Student: The target is an anti-sigma factor antagonist from Acidobacteriota, or possibly one domain of it: MQKLSLEIRVSDDVTVVYCRGRIVYDEAATLSEKLAELLPHSRQVVLELSAVKMMDGAGLGELVLLLMWAQANQGTIMLAAPNPRVHELLKLTRLASVFEIHPRVEDAILALRGQLA

The starting binder is a nanobody: QVQLQESGGGLVQAGGSLRLSCAASGSFFSIVLMDWDRQAPGKQRELVATIAPNGKLNYADSVKGRFTISRDNAKNTVYLQMNSLKPEDTAVYYCNALLLLPGSQLGNYWGQGTQVTVSS

Backbone model:
């Protein structure tokens, strides 16, 4: 299975989206469409990336578009658990300065709840 | 098709102030990240200040408390207010922007630079 698949779990006010596969040009619109459906109802999103094997520039651009849209709607998107190669790509493209990235989903959830407190 | 234009550089005495501006123009959706960098003669280019979309700011230790980065999103312009200038701040200052382009592509662009000279 090479397509991007998403598993969505909602816990209290936080939505966790478990991503599997590739976040690349042909698949990033699927992520954008799904998150656009969720963001009006859940403004706090964690993208769990441990099963994401690859991203390209179009995939990264879609993640940025989603973040800006979330921020325009008084929400936010955090990233969790990128593998070392994906994490290095986020650093090289300067997106580690744009996104809040946590090693585990639980860390991202705590950070989101700390902002609510 | 995208341009960054710096302005506001010049000659100033130590202890003085200058405000640099960087205006972005062309085909893009939004400014994702914006930096000021500088390069003194014979030195490597160094990051001075960064402003992220959520308002997160970062400064080089050498300028903290003296320089302030800010932005006007309506004008697609980022500013660097430089106070208490020192001769060591003499450099060419460059604007660097990460932009979100049509088709959800990211582009990184540099301005041409503006000279700041601080005399003792």
């Amino acid at each position: 299975m090479q397509k991007l698949s998403l598993e969505i779990r909602v816990s209290d006010d936080v939505t966790v989206v478990y991503c599997r596969g590739r976040i690349v040009y042909d698949e990033a619109a699927t992520l954008s469409e799904k998150l656009a459906e969720l963001l009006p109802h859940s403004r706090q999103v964690v993208l769990e990336l441990s099963a994401v094997k690859m991203m390209d520039g179009a995939g990264l651009g879609e993640l940025v578009l989603l973040l800006m849209w979330a921020q325009a709607n008084q929400g936010t998107i955090m990233l969790a658990a990128p593998n070392p190669r994906v994490h290095e790509l986020l650093k090289l493209t300067r997106l580690a300065s744009v996104f809040e990235i946590h090693p585990r989903v639980e860390d991202a959830i705590l950070a989101l709840r700390g902002q609510l407190a | 098709q995208v341009q960054l234009q710096e302005s506001g550089g010049g000659l100033v005495q130590a202890g003085g102030s200058l405000r640099l501006s960087c205006a972005a123009s062309g085909s893009f959706f939004s400014i994702v990240l914006m930096d000021w960098d500088r390069q003194a003669p014979g030195k490597q280019r160094e990051l001075v200040a960064t402003i992220a979309p959520n308002g997160k700011l970062n400064y080089a230790d050498s300028v903290k408390g003296r320089f302030t980065i800010s932005r006007d999103n309506a004008k697609n312009t980022v500013y660097l207010q430089m106070n208490s200038l020192k001769p060591e701040d003499t450099a060419v200052y460059y604007c660097n922007a990460l932009l979100l382009l049509p088709g959800s592509q990211l582009g990184n662009y540099w301005g041409q630079g503006t000279q700041v000279t601080v005399s003792s």

Where do they meet?

Tutor: On a largely helical patch. Binder Val32 and Leu106 cover a hydrophobic surface that includes target Leu60, Val64, Met68, Leu95 and Val98, while binder Asp35 forms a salt bridge with Arg94 in a target loop. Numbering runs sequentially along each chain, not by an antibody scheme. All structures and outcomes here are computed, not measured. Each step modifies the best design so far, called the template.

Student: We begin with S30P, N54P and L98E. Binder Ser30 rests on target Met68, Asn54 grazes Gln71, and Leu98 brushes Thr93 and Leu95. What is the predicted effect on binding?

Tutor: Decline, and a large one. No reliable complex emerges. Prolines may distort the loops, and glutamate may be unwelcome beside target Leu95, but the causes can't be separated.

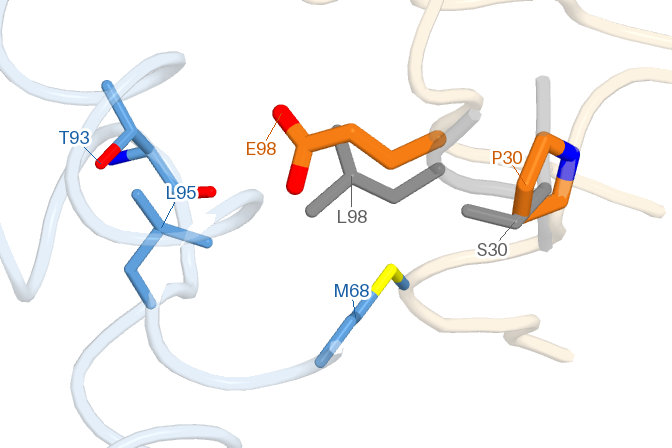
The L98E and S30P replacements near target Met68, Thr93 and Leu95, with old side chains gray, new ones orange and target residues blue. Here and below, any dashes link polar atoms that lie close in one sampled model; only those that persist from model to model count as bonds in the text.

Student: If we swap in N54Y alone, where the asparagine only skims target Gln71, is the binder predicted to hold on differently?

Tutor: Yes, it holds on better. Tyr54 lies against target Leu67 and Gln71 and hydrogen-bonds to the backbone of Gln71 and Gly75. Its longer, polar-tipped ring probably reaches surface that asparagine cannot. This becomes the template.

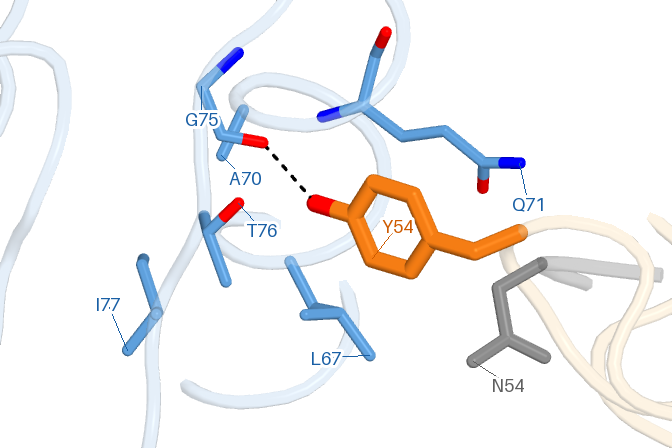
N54Y among target Leu67, Gln71 and Gly75.

Student: Binder Leu106 contacts target Leu60, Gly61, Val64 and Leu95. Is predicted binding tighter or looser after L106V?

Tutor: Looser. Val106 keeps only target Val64. Valine is also hydrophobic, but seems too short to span this patch, so leucine stays.

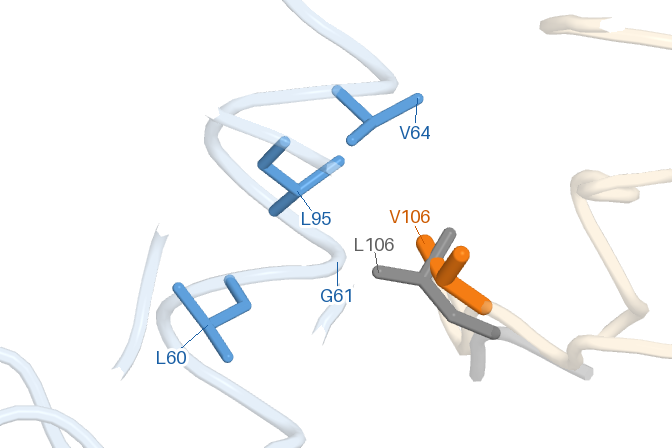
L106V beside target Leu60, Gly61, Val64 and Leu95.

Student: Binder Ser104 touches target Gly61 and hydrogen-bonds to Glu62. Can you sum up the prediction for S104A?

Tutor: Essentially unchanged. Ala104 loses the hydrogen bond but sits against target Glu62 and Leu65. That bond apparently adds little, perhaps because water can substitute for it. The template stays.

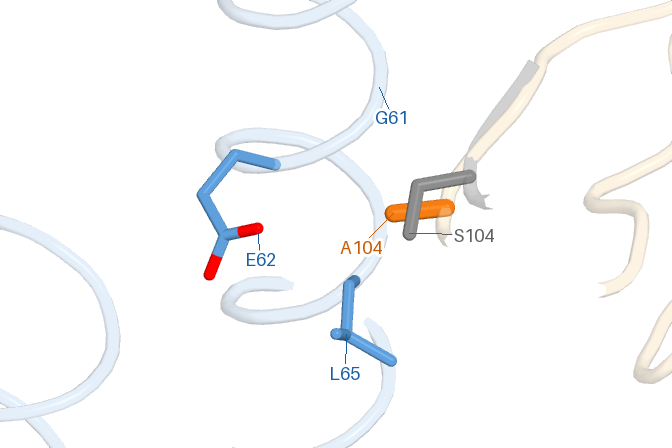
S104A with target Gly61, Glu62 and Leu65.

Student: Binder Leu33 lies against target Arg94, Ser97 and Val98. Does L33S alter the modelled hold?

Tutor: Yes, it weakens sharply, leaving no dependable placement. In this template, leucine's bulk probably provides support that a small polar serine cannot. We keep Leu33.

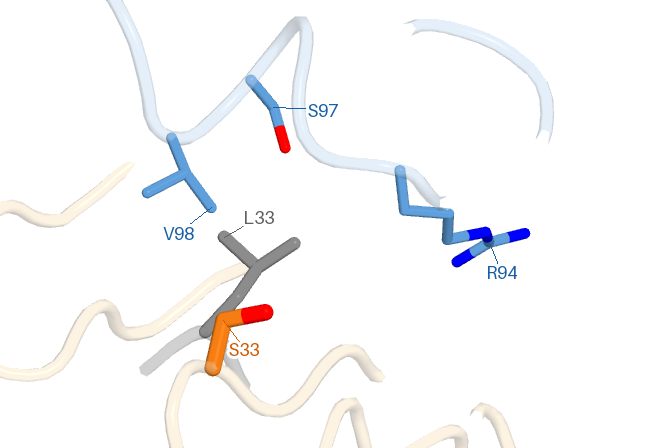
L33S facing target Arg94, Ser97 and Val98.

Student: Next come Y54Q, N96Q and S104R. Binder Tyr54 contacts target Leu67, Gln71 and Gly75, Asn96 hydrogen-bonds to Arg94, and Ser104 meets Gly61 and Glu62. Tighter or looser in the prediction?

Tutor: Much looser, with no trustworthy binding arrangement, so none is kept. Losing the tyrosine ring could hurt, as could crowding by arginine or the longer glutamine at 96.

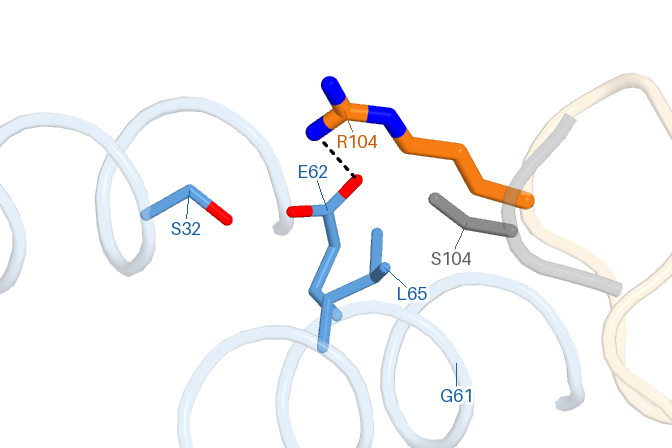
S104R near target Gly61, Glu62 and Leu65.

Student: Now L33S, S104A and N108S. Binder Leu33 covers target Arg94, Ser97 and Val98, Ser104 bonds to Glu62, and Asn108 bonds to Arg94. What is the computed consequence, briefly?

Tutor: A steep decline. The binder again finds no convincing position. L33S does that by itself, so we learn little about its companions, and the template stands.

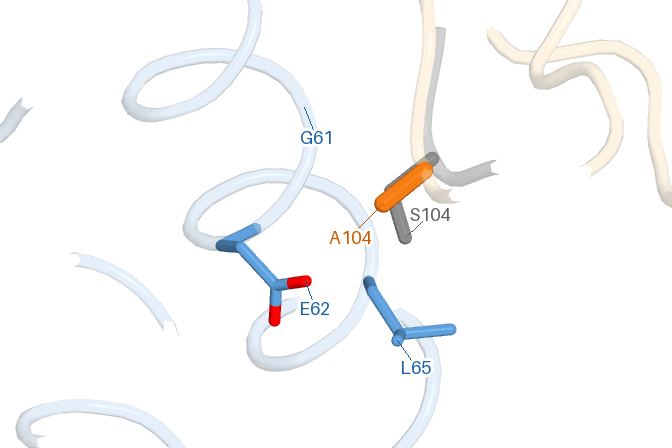
S104A alongside target Gly61, Glu62 and Leu65.

Student: Suppose we introduce P53F, S104A and N108T. Binder Pro53 touches target Leu67, Met68 and Val98, while Ser104 and Asn108 bond to Glu62 and Arg94 respectively. Does the expected grip change?

Tutor: Not really; it is about the same. Phe53 meets target Leu67, Met68 and Gln71, and binder Tyr54 trades its backbone bond with Gly75 for one with Val98. Ala104 still touches Glu62, but Thr108 has no lasting contact. Gains and losses may cancel, and nothing carries forward.

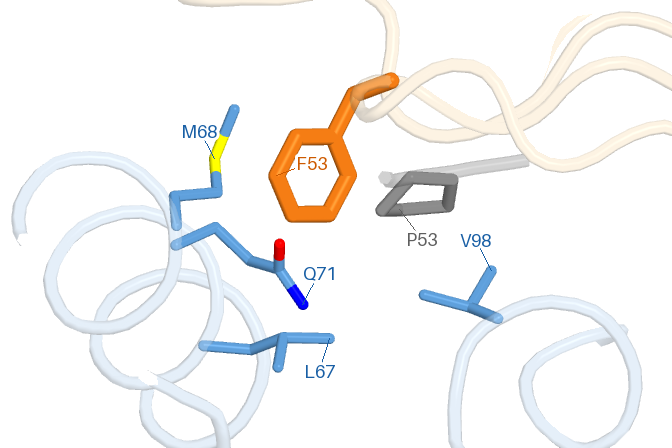
P53F near target Leu67, Met68, Gln71 and Val98, with the old binder laid onto the new pose.

Student: And P53S, replacing that same proline on target Leu67, Met68 and Val98? Is it modelled as tighter or looser?

Tutor: Looser. Ser53 only brushes target Met68 and Gln71. Its neighbors slip too: binder Leu33 leaves Val98, and Tyr54 loses Leu67 and Gly75. Serine likely offers too little nonpolar surface here, so proline remains.

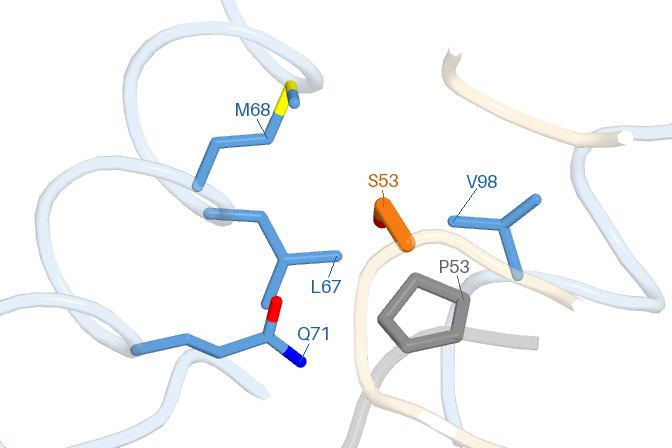
P53S beside target Leu67, Met68, Gln71 and Val98.

Student: Take L33S, P53F and S104A together. Binder Leu33 still rests on target Arg94, Ser97 and Val98, Pro53 on Leu67, Met68 and Val98, and Ser104 on Gly61 and Glu62. A verdict on the predicted effect?

Tutor: Improvement, and all three enter the template. Phe53 covers target Leu67, Met68 and Gln71, while Ser33 and Ala104 touch the target only lightly. Binder Asp37 gains a salt bridge to Arg94, Thr50 meets Ser97, and Tyr54 bonds to the Val98 backbone, giving up Leu67 and Gly75. Binder Asn96 loses its bond to Arg94.

Student: Why would serine at 33 be tolerated now?

Tutor: Perhaps Phe53 favors a shifted fit in which a small residue at 33 lets Arg94 reach Asp37. That is an inference, and the gain belongs to the combination.

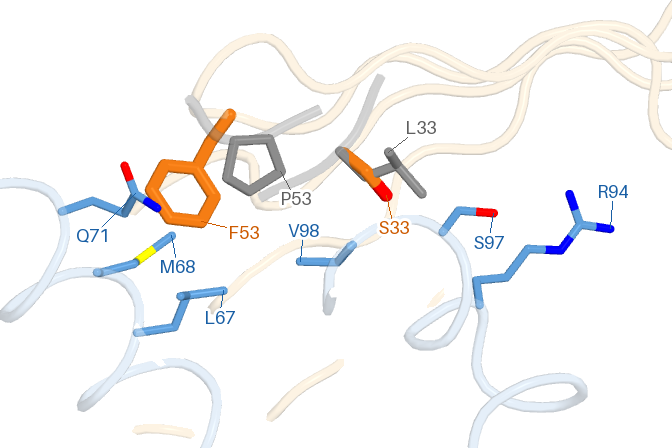
P53F and L33S with target Leu67, Met68, Gln71, Arg94, Ser97 and Val98.

Student: Binder Leu100 leans on target Leu65. With L100F, should we expect a different hold?

Tutor: No, the prediction hardly moves. Phe100 spreads across target Gly61, Val64, Leu65 and Met68, yet the wider contact brings no clear benefit. Leucine may already be enough, and it stays.

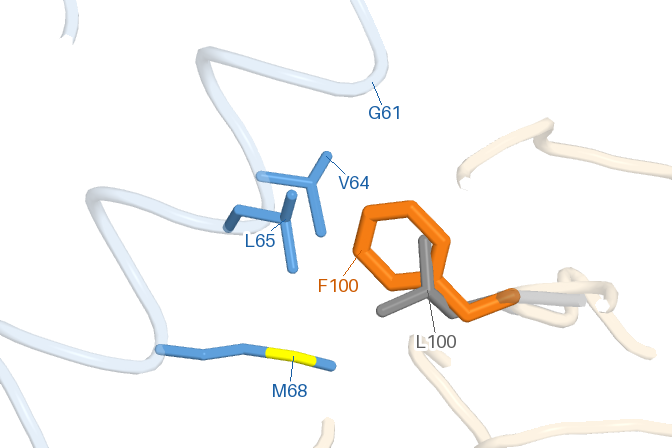
L100F against target Gly61, Val64, Leu65 and Met68.

Student: Binder Tyr54 now touches target Gln71 and Val98, bonding to the latter's backbone. Tighter or looser predicted binding after Y54E?

Tutor: Far looser. Glu54 retains only target Gln71. Binder Thr50 also loses its contact with Ser97, and Lys56 its bond to that residue's backbone. The ring probably steadies this whole edge, and a negative charge may sit poorly near target Glu100. Tyrosine stays.

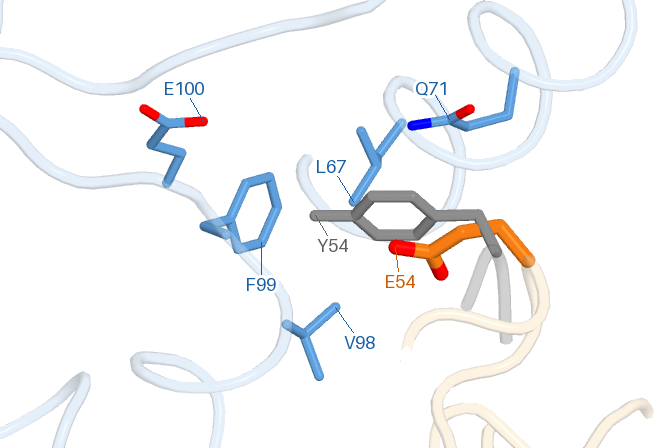
Y54E near target Gln71, Val98 and Glu100.

Student: What about L101R, G107A and N108S? Binder Leu101 and Gly107 have no persistent target contact, and Asn108 bonds to the backbone of target Thr93. How would you sum up the prediction?

Tutor: Improvement, giving a new template. None of the new side chains holds the target steadily, so their contacts don't explain it. Elsewhere, binder Ser30 regains Met68, and Leu100 adds Gly61 and Val64. The replacements may shape the CDR3 loop more favorably, though none can be credited individually.

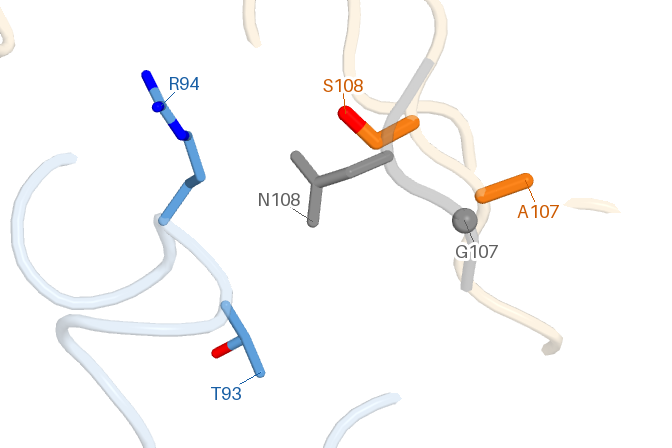
N108S and G107A near target Thr93 and Arg94.

Student: Consider F53W, L100M and L106F. Binder Phe53 contacts target Leu67, Met68 and Gln71, Leu100 contacts Gly61, Val64 and Leu65, and Leu106 contacts Leu60, Gly61 and Val64. Does the computed grip differ?

Tutor: Yes, it weakens, and the template stands. Each position keeps its partners, and Phe106 even adds target Leu95, so lost contacts aren't the explanation. The larger rings may fit awkwardly, or methionine may be too flexible.

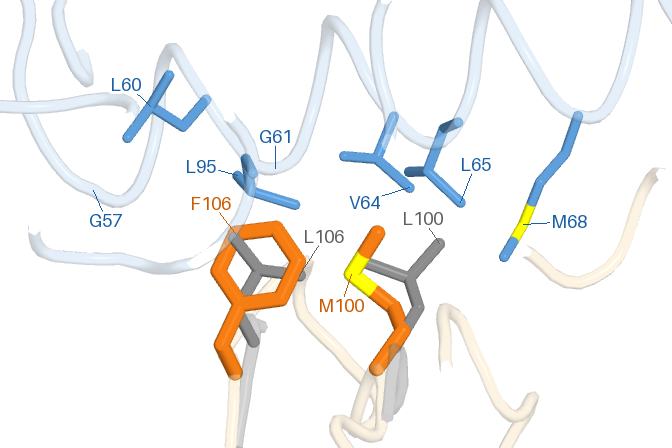
L106F and L100M with target Leu60, Gly61, Val64, Leu65 and Leu95.

Student: Now S30N, A52L and F53L. Binder Ser30 touches target Met68, Ala52 skims Val98, and Phe53 covers Leu67, Met68 and Gln71. Is binding expected to be tighter or looser?

Tutor: Much looser, so all are dropped. Asn30 loses steady contact and Leu53 merely grazes Met68. Leu52 presses on target Val98, while binder Tyr54 moves from Val98 to Ala72. Binder Lys56 exchanges its Ser97 backbone bond for a salt bridge with Glu100. Extra bulk at 52 and the missing ring at 53 may together unseat CDR2.

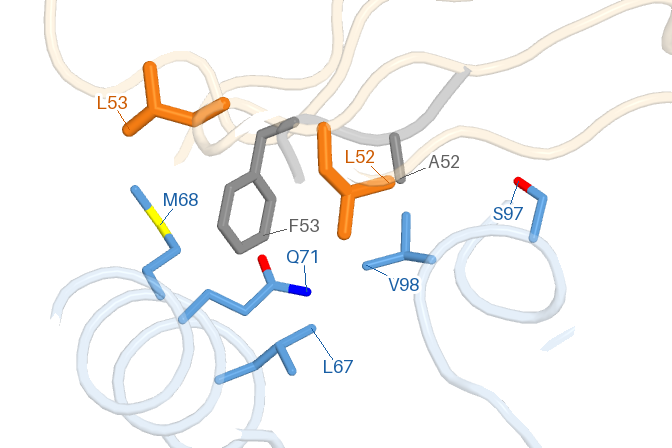
F53L and A52L among target Leu67, Met68, Gln71, Ser97 and Val98.

Student: Then V32M, S33V and L106M. Binder Val32 sits on target Val64, Met68 and Val98, Ser33 brushes Val98, and Leu106 meets Leu60, Gly61 and Val64. The predicted consequence, in short?

Tutor: A large decline, with no credible complex, so the template is unchanged. Methionines may fit this snug surface poorly, or valine may crowd position 33; we can't tell which.

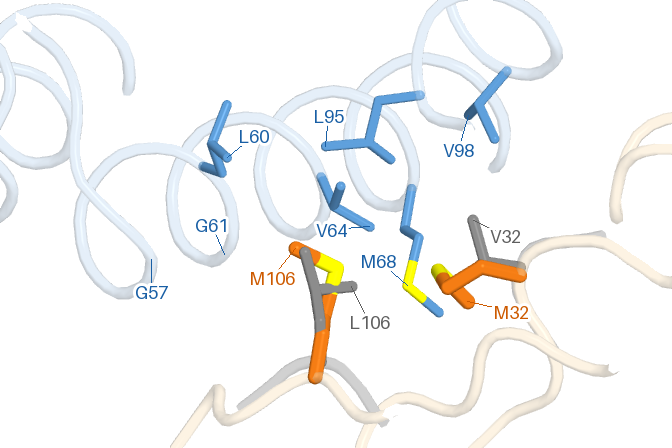
L106M and V32M near target Leu60, Val64, Met68, Leu95 and Val98.

Student: Which design comes out best overall?

Tutor: The one carrying L33S, P53F, N54Y, L101R, S104A, G107A and N108S. It is predicted to bind far better than the starting nanobody, with a confidently modelled interface: QVQLQESGGGLVQAGGSLRLSCAASGSFFSIVSMDWDRQAPGKQRELVATIAFYGKLNYADSVKGRFTISRDNAKNTVYLQMNSLKPEDTAVYYCNALLLRPGAQLASYWGQGTQVTVSS

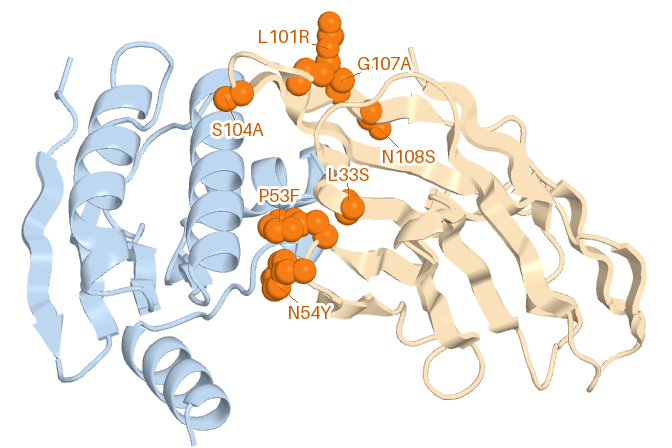
The whole final complex, with the target pale blue, the binder pale orange and side chains that differ from the start as orange spheres.

Student: So what does this target want from a binder?

Tutor: The predictions favor medium-sized hydrophobic side chains over target Leu60, Val64, Leu65, Met68 and Leu95, supplied by binder Val32, Leu98, Leu100 and Leu106. They also favor aromatics in CDR2: Phe53 over Leu67, Met68 and Gln71, and Tyr54 on Gln71 and Val98, with a backbone hydrogen bond. Target Arg94 pairs with the acidic binder Asp35 and Asp37, while binder Thr50, Lys56 and Asn58 surround Ser97. Serine or alanine serves at 104.

They argue against shortening Leu106, placing serine at 53 or putting glutamate at 54. Extra bulk at 100 brings no clear gain. Serine at 33 is favored only in the company of Phe53 and Ala104, so a replacement has to be judged together with its neighbors.